User: The target is a Myxococcota protein containing an RNA polymerase sigma factor 70 region 4 type 2 domain, and the binder is a nanobody.

Target: MTAATSELVGTSKALDNMPGTRTQAMSLRDMAKMYFANVWRFLRTLGVSPHAIDDAAQDVFVVAARRRADIQPGSEKSFLFSVAVHVARETRKKYGREALADDPDDESLEPAELSTPEDSLGRKQERDLLMSLLAGLTDELRAVFVLYEIEGQTMTAIAELLGVPTGTVASRLRRGREQFEARLQRHQLRMRGDK

Starting nanobody: EVQLVESGGGLVQPGGSLRLSCAASGFPFGDYRMSWVRQAPGKGLEWVATINAFSLHIDYVDSVKGRFTISRDNAKKSLYLQMNSLRAEDTAVYYCAADDPYAERSGTPTLYRGQGTLVTVSS

Modelled complex:
């Protein structure tokens, strides 16, 4: 069975198989033009607050500038995401110590109540639910879950990106899925249970 | 034993719509990344769309973006493809395919494919 899918032409894989020439790494300007939005959204899904995301995304590209020689042609997005994982962790650590004095007690869990019944604007409310569900995962589970389920990476690519064995990626994915699914199911039961 | 059964194909005029379904059994459907692939007469297989387990990553081949929508219902173990604004070049046998995320096979992610459902777009 497996051979059939490996023969597909035109398979779209966002991060693998660079588009053709492998010889030159992209300039930093070209990387920013192509990947800034991806990095920004990735940092958001890793839990970087709206107030810090722009600065965190810029920090990712500052690191890329300093480590330009380490970036292999065709691996620019993966390199940026590996940096973004570290930047997100540091940003959340710093932001939490200074902002959490206000934030944790004011939690906006209410977004989950979603008026989304219908006509809503849909995308914002779905995104807010997603962020709430992701917030229930520890940083290690969240990173693997986001890379696999949202960014579409393979387990091998995630293992290289995070610097851990593929077995560790598999176990984190399984645990992250379990926690995410349990939270999603609880939300769905609330929306159905009228009482 | 894994089973994937596609349905919903048929003859339709250009500009028309069809909704394909794929009923799955025999594996933990909610853990699998699912795809639609198609084979036009005399051609090889072409990947059409992919959706992961929680519907958080969805991707399409460029020629169907904006016209086709992939979706899934994990409780019903079903995969769907809504096809709008159909064109003659969409004529093909459409297959659903399932990919085990935890398989440790190196290099080959894939796996099961149903018997297909024929879509014919003709005046």
């Amino acid at each position: 069975m497996t051979a059939a899918t490996s023969e597909l032409v035109g398979t779209s894989k966002a991060l693998d198989n660079m588009p053709g020439t492998r010889t030159q790494a992209m300039s930093l300007r070209d990387m920013a033009k192509m990947y800034f939005a991806n990095v920004w959204r990735f940092l958001r899904t890793l839990g970087v607050s709206p107030h810090a995301i722009d600065d965190a995304a810029q920090d990712v590209f500052v690191v890329a500038a300093r480590r330009r020689a380490d970036i292999q042609p065709g691996s620019e997005k993966s390199f940026l995401f590996s940096v973004a994982v570290h930047v997100a962790r540091e940003t959340r650590k710093k932001y939490g110590r200074e902002a959490l004095a206000d934030d944790p007690d004011d939690e906006s869990l209410e977004p989950a109540e979603l008026s989304t019944p219908e006509d809503s604007l849909g995308r914002k409310q779905e995104r807010d639910l997603l962020m709430s569900l992701l917030a229930g995962l520890t940083d290690e589970l969240r990173a693997v879950f986001v890379l696999y389920e949202i960014e579409g990476q393979t387990m091998t690519a995630i293992a290289e990106l995070l610097g851990v064995p593929t077995g560790t990626v598999a176990s984190r994915l399984r645990r992250g899925r379990e926690q995410f699914e349990a939270r999603l199911q609880r939300h769905q039961l609330r929306m159905r249970g009228d009482k | 034993e894994v089973q994937l059964v596609e349905s919903g194909g048929g003859l339709v005029q250009p500009g028309g719509s069809l909704r394909l379904s794929c009923a799955a059994s025999g594996f933990p459907f909610g853990d699998y990344r699912m795809s639609w692939v198609r084979q036009a007469p005399g051609k090889g297989l072409e990947w059409v769309a992919t959706i992961n387990a929680f519907s958080l990553h969805i991707d399409y081949v460029d020629s169907v973006k904006g016209r086709f929508t992939i979706s899934r219902d994990n409780a019903k173990k079903s995969l769907y493809l809504q096809m709008n604004s159909l064109r003659a070049e969409d004529t093909a046998v459409y297959y659903c395919a399932a990919d085990d995320p935890y398989a440790e096979r190196s290099g080959t992610p894939t796996l099961y494919r149903g018997q297909g459902t024929l879509v014919t777009v003709s005046s």

Where is the binding site?

Reply: It centers on target Phe145, Tyr148, Glu149 and Ile150, the loop that follows them, and a helix bearing Arg177, Phe180 and Glu181. Numbering runs sequentially along each chain, without an antibody scheme. All structures and outcomes here are computed predictions, unverified by measurement.

User: Binder Asn52, in CDR2, rests against target Glu149 and hydrogen-bonds to its backbone and side chain. Should N52D be considered a gain-of-binding variant?

Reply: No, a large loss is predicted, and no reliable pose emerges. Aspartate probably fails because it exchanges a hydrogen-bond donor for a negative charge beside that glutamate. The parent sequence, meaning the best design so far, stays unchanged.

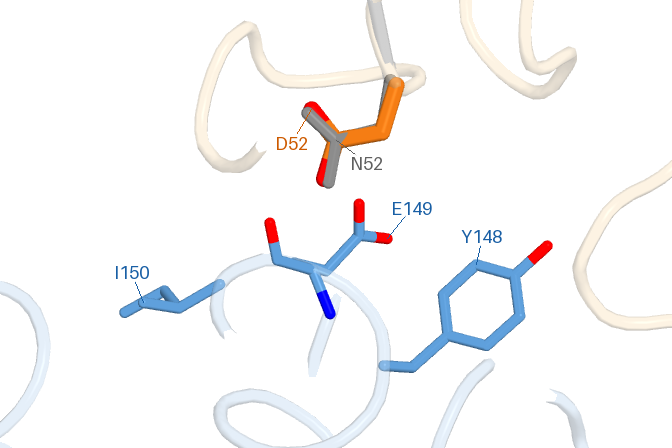
N52D overlaid on the parent pose near target Tyr148, Glu149 and Ile150, with the old side chain gray, the new one orange and target residues blue. Here and below, any dashes link polar atoms that lie close in one sampled model; the text counts only contacts that most of the models share.

User: Binder Leu56, in CDR2, nestles against target Leu130, Phe145, Glu149 and Ile150, while CDR3 Leu111 grazes target Thr5. Does L56W with L111N reduce affinity?

Reply: Yes, predicted affinity falls. Tryptophan keeps leucine's partners and adds target Phe180, but target Arg177 loses its salt bridge to binder Asp31 and its contact with binder Phe54. The larger ring may disturb its neighbors, although neither replacement is tested alone.

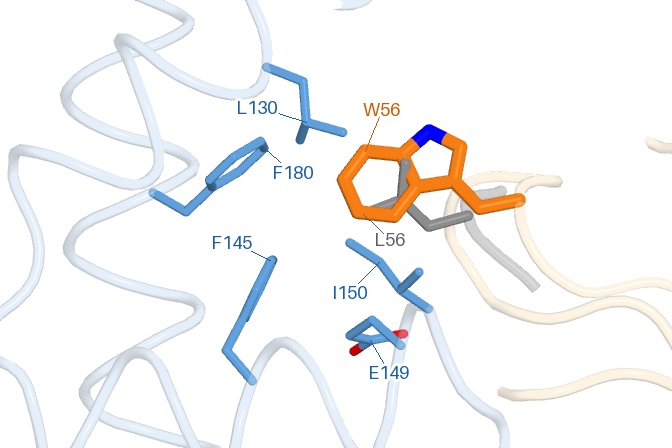
L56W beside target Leu130, Phe145, Glu149, Ile150 and Phe180.

User: Binder Ala53, in CDR2, lightly touches target Glu149 and Arg177, and CDR3 Tyr112 brushes target Met1. Is A53E with Y112V expected to increase affinity?

Reply: No; a large decrease is expected, with no dependable placement of the nanobody. The new glutamate may crowd the site or repel target Glu149, but Y112V could contribute too.

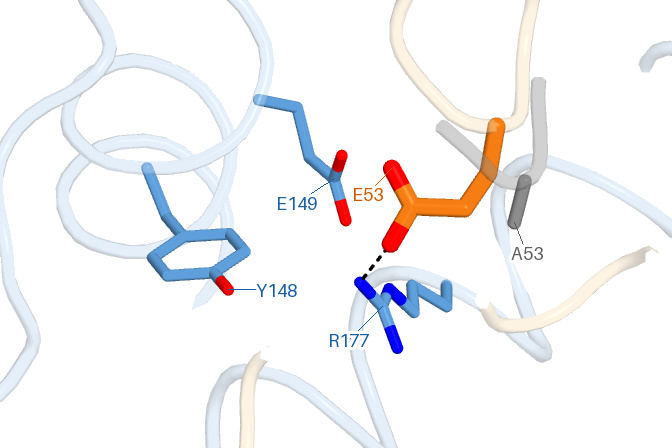
A53E near target Tyr148, Glu149 and Arg177.

User: Binder Pro101, in CDR3, lies against target Tyr148. Does the nanobody bind better with P101Q plus A53M, at the alanine beside target Glu149 and Arg177?

Reply: No, it is predicted to bind far worse, and its pose is uncertain. Both side chains grow and may not fit, though this step cannot separate their effects.

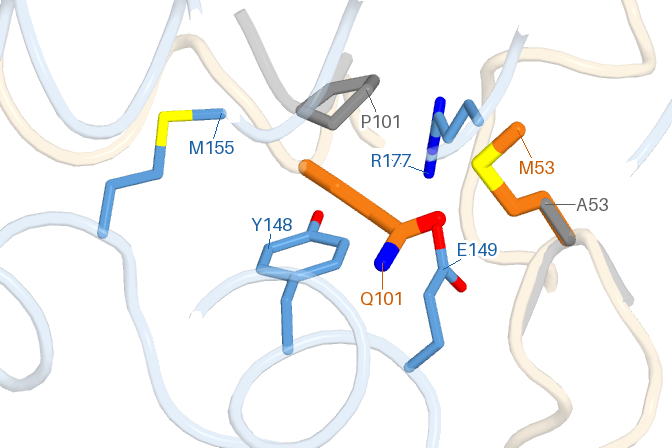
P101Q and A53M overlaid on the parent pose near target Tyr148, Glu149, Met155 and Arg177.

User: Binder His57, in CDR2, hydrogen-bonds to the backbone of target Glu149 and Ile150 and contacts target Ile150, Glu151 and Gly152. CDR3 Thr110 has no stable partner. Should H57R with T110F be considered a gain-of-binding variant?

Reply: No, the predicted effect is neutral. In a shifted pose, arginine keeps only the bond to target Ile150 and the contact with Gly152. Phenylalanine reaches target Leu8 as binder Val37 loses it. Gains and losses may cancel, and neither replacement is kept.

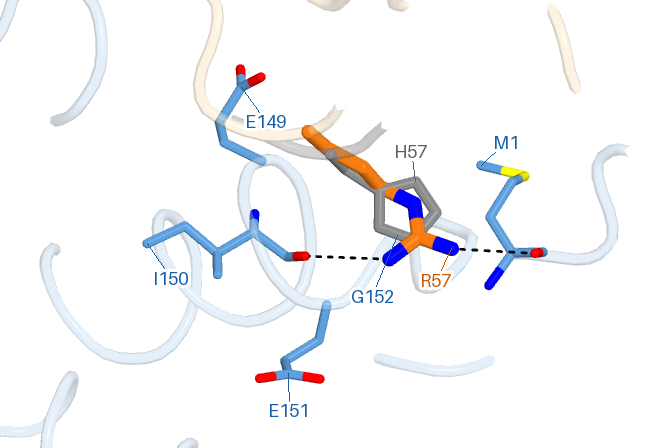
H57R beside target Glu149, Ile150, Glu151 and Gly152.

User: Binder Phe54, in CDR2, sits among target Phe145, Glu149, Arg177, Phe180 and Glu181, while binder Asn52 bonds to that same Glu149. Does N52D with F54I reduce affinity?

Reply: Yes, modelled affinity drops sharply, and no convincing complex forms. N52D alone already does this, so the step says little about isoleucine.

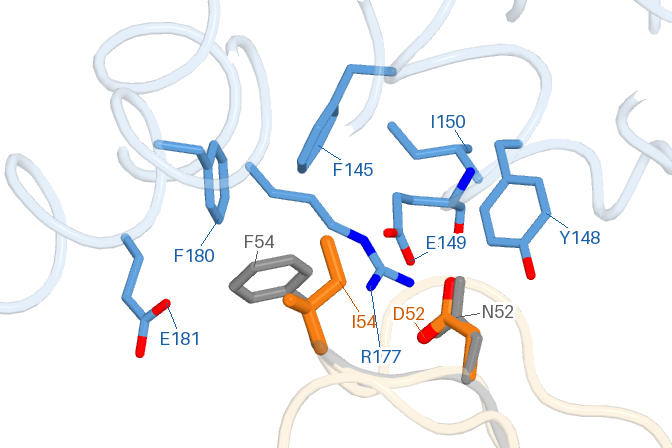
F54I and N52D overlaid on the parent pose near target Phe145, Glu149, Arg177 and Phe180.

User: Binder Asn52 bonds to both the backbone and side chain of target Glu149. Is N52T expected to increase affinity?

Reply: Yes, an increase is expected. Threonine gives up the side-chain bond but retains the backbone bond and packing. Binder Arg33, in CDR1, now leans on target Tyr148 and bonds to the backbone of Tyr148 and Gly152. A compact, uncharged side chain may let the neighboring loop settle closer. N52T joins the parent sequence.

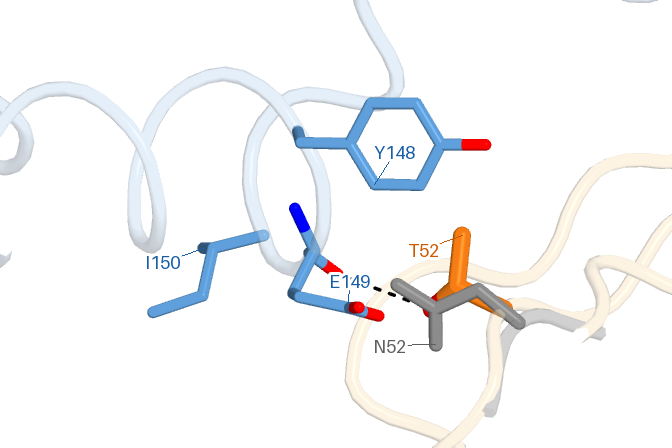
N52T beside target Tyr148, Glu149 and Ile150.

User: Binder Ser106, in CDR3, makes no lasting target contact. Does the nanobody bind better with S106P?

Reply: Yes, better binding is predicted. Proline has no consistent partner either, the pose shifts, and binder framework Trp47 loses target Ser12. The contacts do not explain the gain, though proline might stiffen the loop in a useful shape. S106P is carried forward.

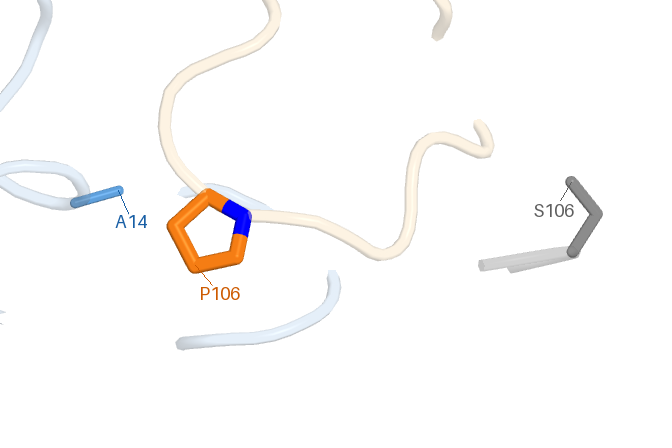
S106P near target Ala14, with the previous binder overlaid on the new pose.

User: Binder Thr110 still lacks a regular partner. Should T110F alone be considered a gain-of-binding variant?

Reply: No, predicted binding is about the same. The pose moves, but the ring finds no firm hold, which probably explains the lack of benefit. Threonine stays.

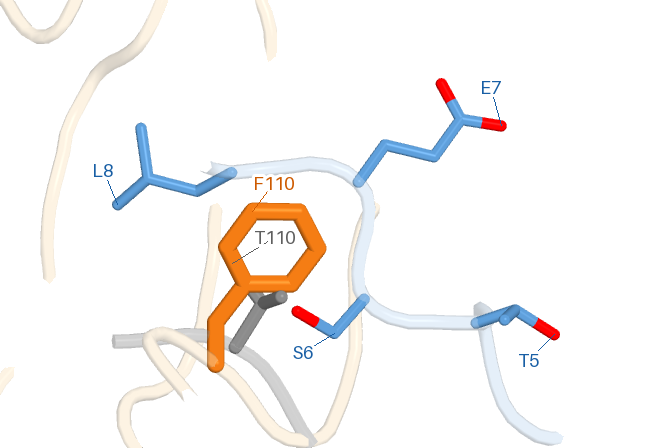
T110F near target Thr5, Ser6, Glu7 and Leu8.

User: Binder Pro101 now just brushes target Tyr148 and Met155. Does P101W reduce affinity?

Reply: Yes, a steep reduction is predicted, without a trustworthy pose. Tryptophan may be too bulky here, or the loop may need proline's constrained backbone. Either idea also fits the step containing P101Q.

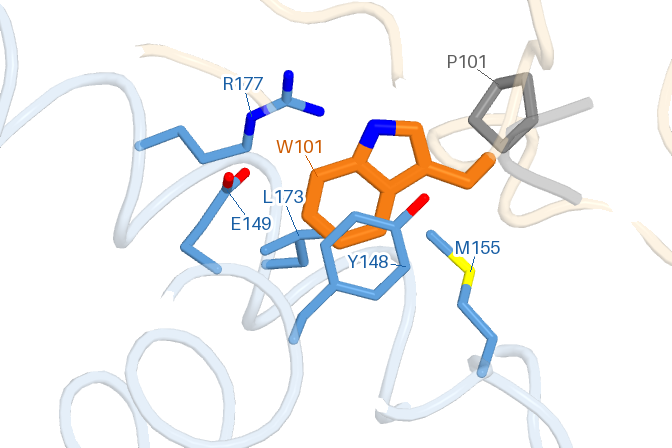
P101W overlaid on the parent pose near target Tyr148, Met155 and Leu173.

User: Neither binder Pro28, in CDR1, nor binder Thr110 consistently touches the target. Is P28T with T110Y expected to increase affinity?

Reply: No; essentially no change is expected. Neither new residue engages the target, suggesting tolerant positions. The pose shifts and binder Asp31 moves away from the like-charged target Glu181, without evident benefit. The parent sequence stands.

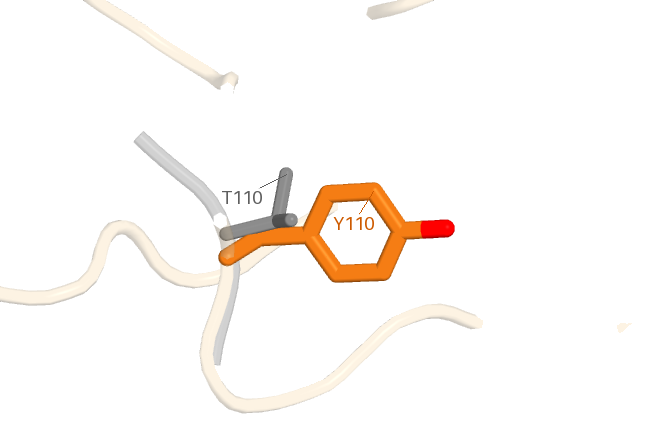
T110Y with the previous binder overlaid on the new pose and no target residue near enough to draw.

User: Binder Phe54 remains surrounded by target Phe145, Glu149, Arg177, Phe180 and Glu181. Does the nanobody bind better with F54K?

Reply: No, far worse in the prediction. In a shifted pose, lysine forms a salt bridge with target Glu181 but loses both phenylalanines and the arginine. A charge pair apparently cannot replace the aromatic packing.

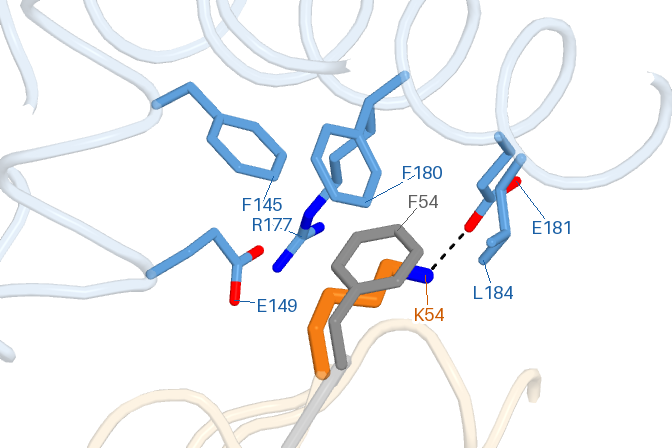
F54K among target Phe145, Glu149, Arg177, Phe180 and Glu181.

User: At the same position, with the same original partners, should F54L be considered a gain-of-binding variant?

Reply: No, it is predicted to lose binding heavily. Leucine still reaches both target phenylalanines, but loses target Arg177 as the pose shifts. Hydrophobicity alone seems insufficient: the pocket probably favors a broad, flat ring that can also lie against arginine.

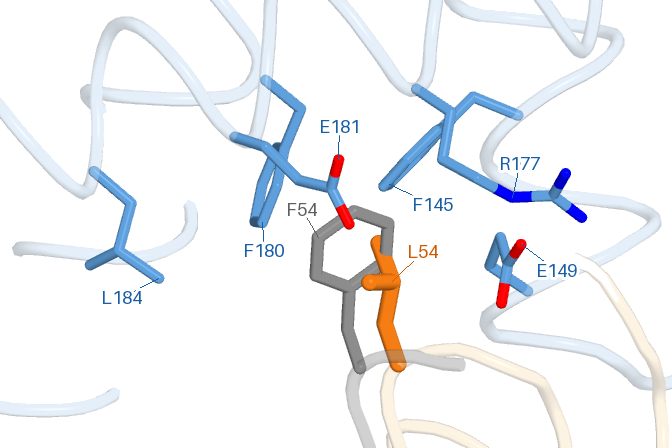
F54L among target Phe145, Glu149, Arg177, Phe180 and Glu181.

User: Binder Pro109 and Thr110, in CDR3, have no persistent target contacts. Does P109E with T110F reduce affinity?

Reply: No, it raises predicted affinity. Neither new side chain holds the target, but the pose shifts. Binder Pro101 settles against target Tyr148 and forms a backbone-to-backbone hydrogen bond with target Met155, while the backbone of binder Tyr102 bonds to target Thr156. Since T110F alone is neutral, P109E appears to matter, by itself or with phenylalanine, perhaps by letting CDR3 rearrange. Both enter the parent sequence.

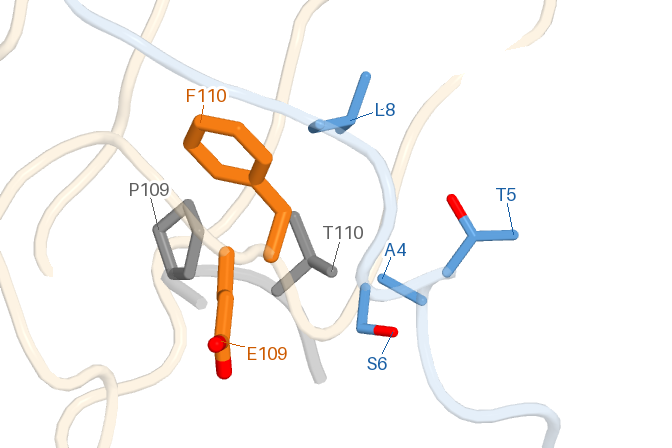
P109E and T110F near target Ala4, Thr5, Ser6 and Leu8.

User: Binder Arg33 now bonds to the backbone of target Tyr148, Gly152 and Gln153. Binder Tyr102 contacts target Met155 and Thr166, besides bonding to Thr156. Is R33N with Y102M expected to increase affinity?

Reply: No; a large decrease is expected. In a different pose, asparagine only skims target Tyr148, Glu149 and Arg177, and methionine lies against target Ala170 and Leu173. Asparagine is probably too short to reproduce arginine's bonds, but losing the tyrosine may matter as well.

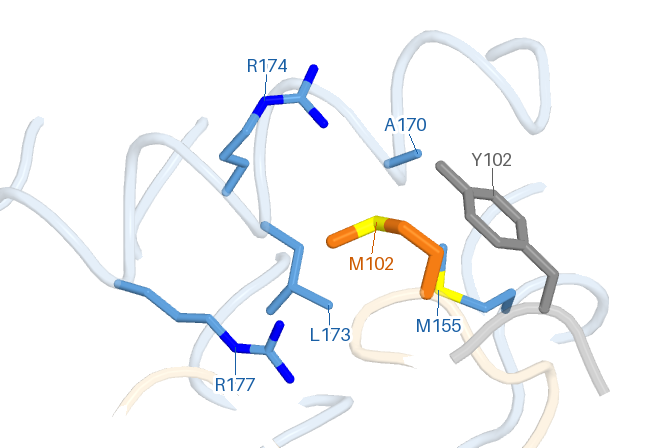
Y102M near target Met155, Ala170 and Leu173, with the previous binder overlaid on the new pose.

User: Which design ranks best overall?

Reply: The one carrying N52T, S106P, P109E and T110F. It is predicted to bind far better than the start, with a confidently modelled interface.

Its sequence: EVQLVESGGGLVQPGGSLRLSCAASGFPFGDYRMSWVRQAPGKGLEWVATITAFSLHIDYVDSVKGRFTISRDNAKKSLYLQMNSLRAEDTAVYYCAADDPYAERPGTEFLYRGQGTLVTVSS

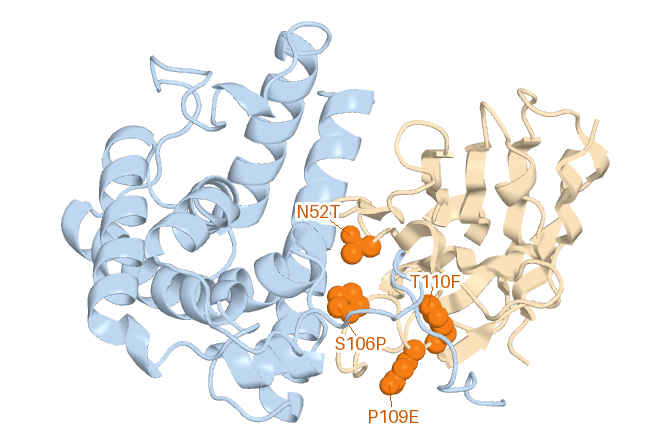
The whole final complex, with the target pale blue, the binder pale orange and side chains that differ from the start as orange spheres.

User: What does this target want from a binder?

Reply: The predictions favor a CDR2 that combines hydrophobic packing with hydrogen bonds to the target backbone. That means aromatic Phe54 and moderately sized Leu56 against the patch around target Phe145, with compact, neutral Thr52 and Ala53 beside target Glu149. Binder His57 adds backbone bonds, though arginine appears tolerated there alongside T110F.

They also favor a long hydrogen-bond donor, binder Arg33, reaching the target backbone, and a CDR3 that lays Pro101, Tyr102, Ala103 and Pro106 along target Thr154 to Thr156. Replacements without direct contacts, as at binder positions 109 and 110 together, may help arrange that loop.

They argue against a negative charge at binder position 52, losing the ring at 54 and a bulky replacement for Pro101. Less certainly, because the evidence comes from paired replacements, they also disfavor enlarging binder positions 53 or 56 and giving up Arg33 and Tyr102.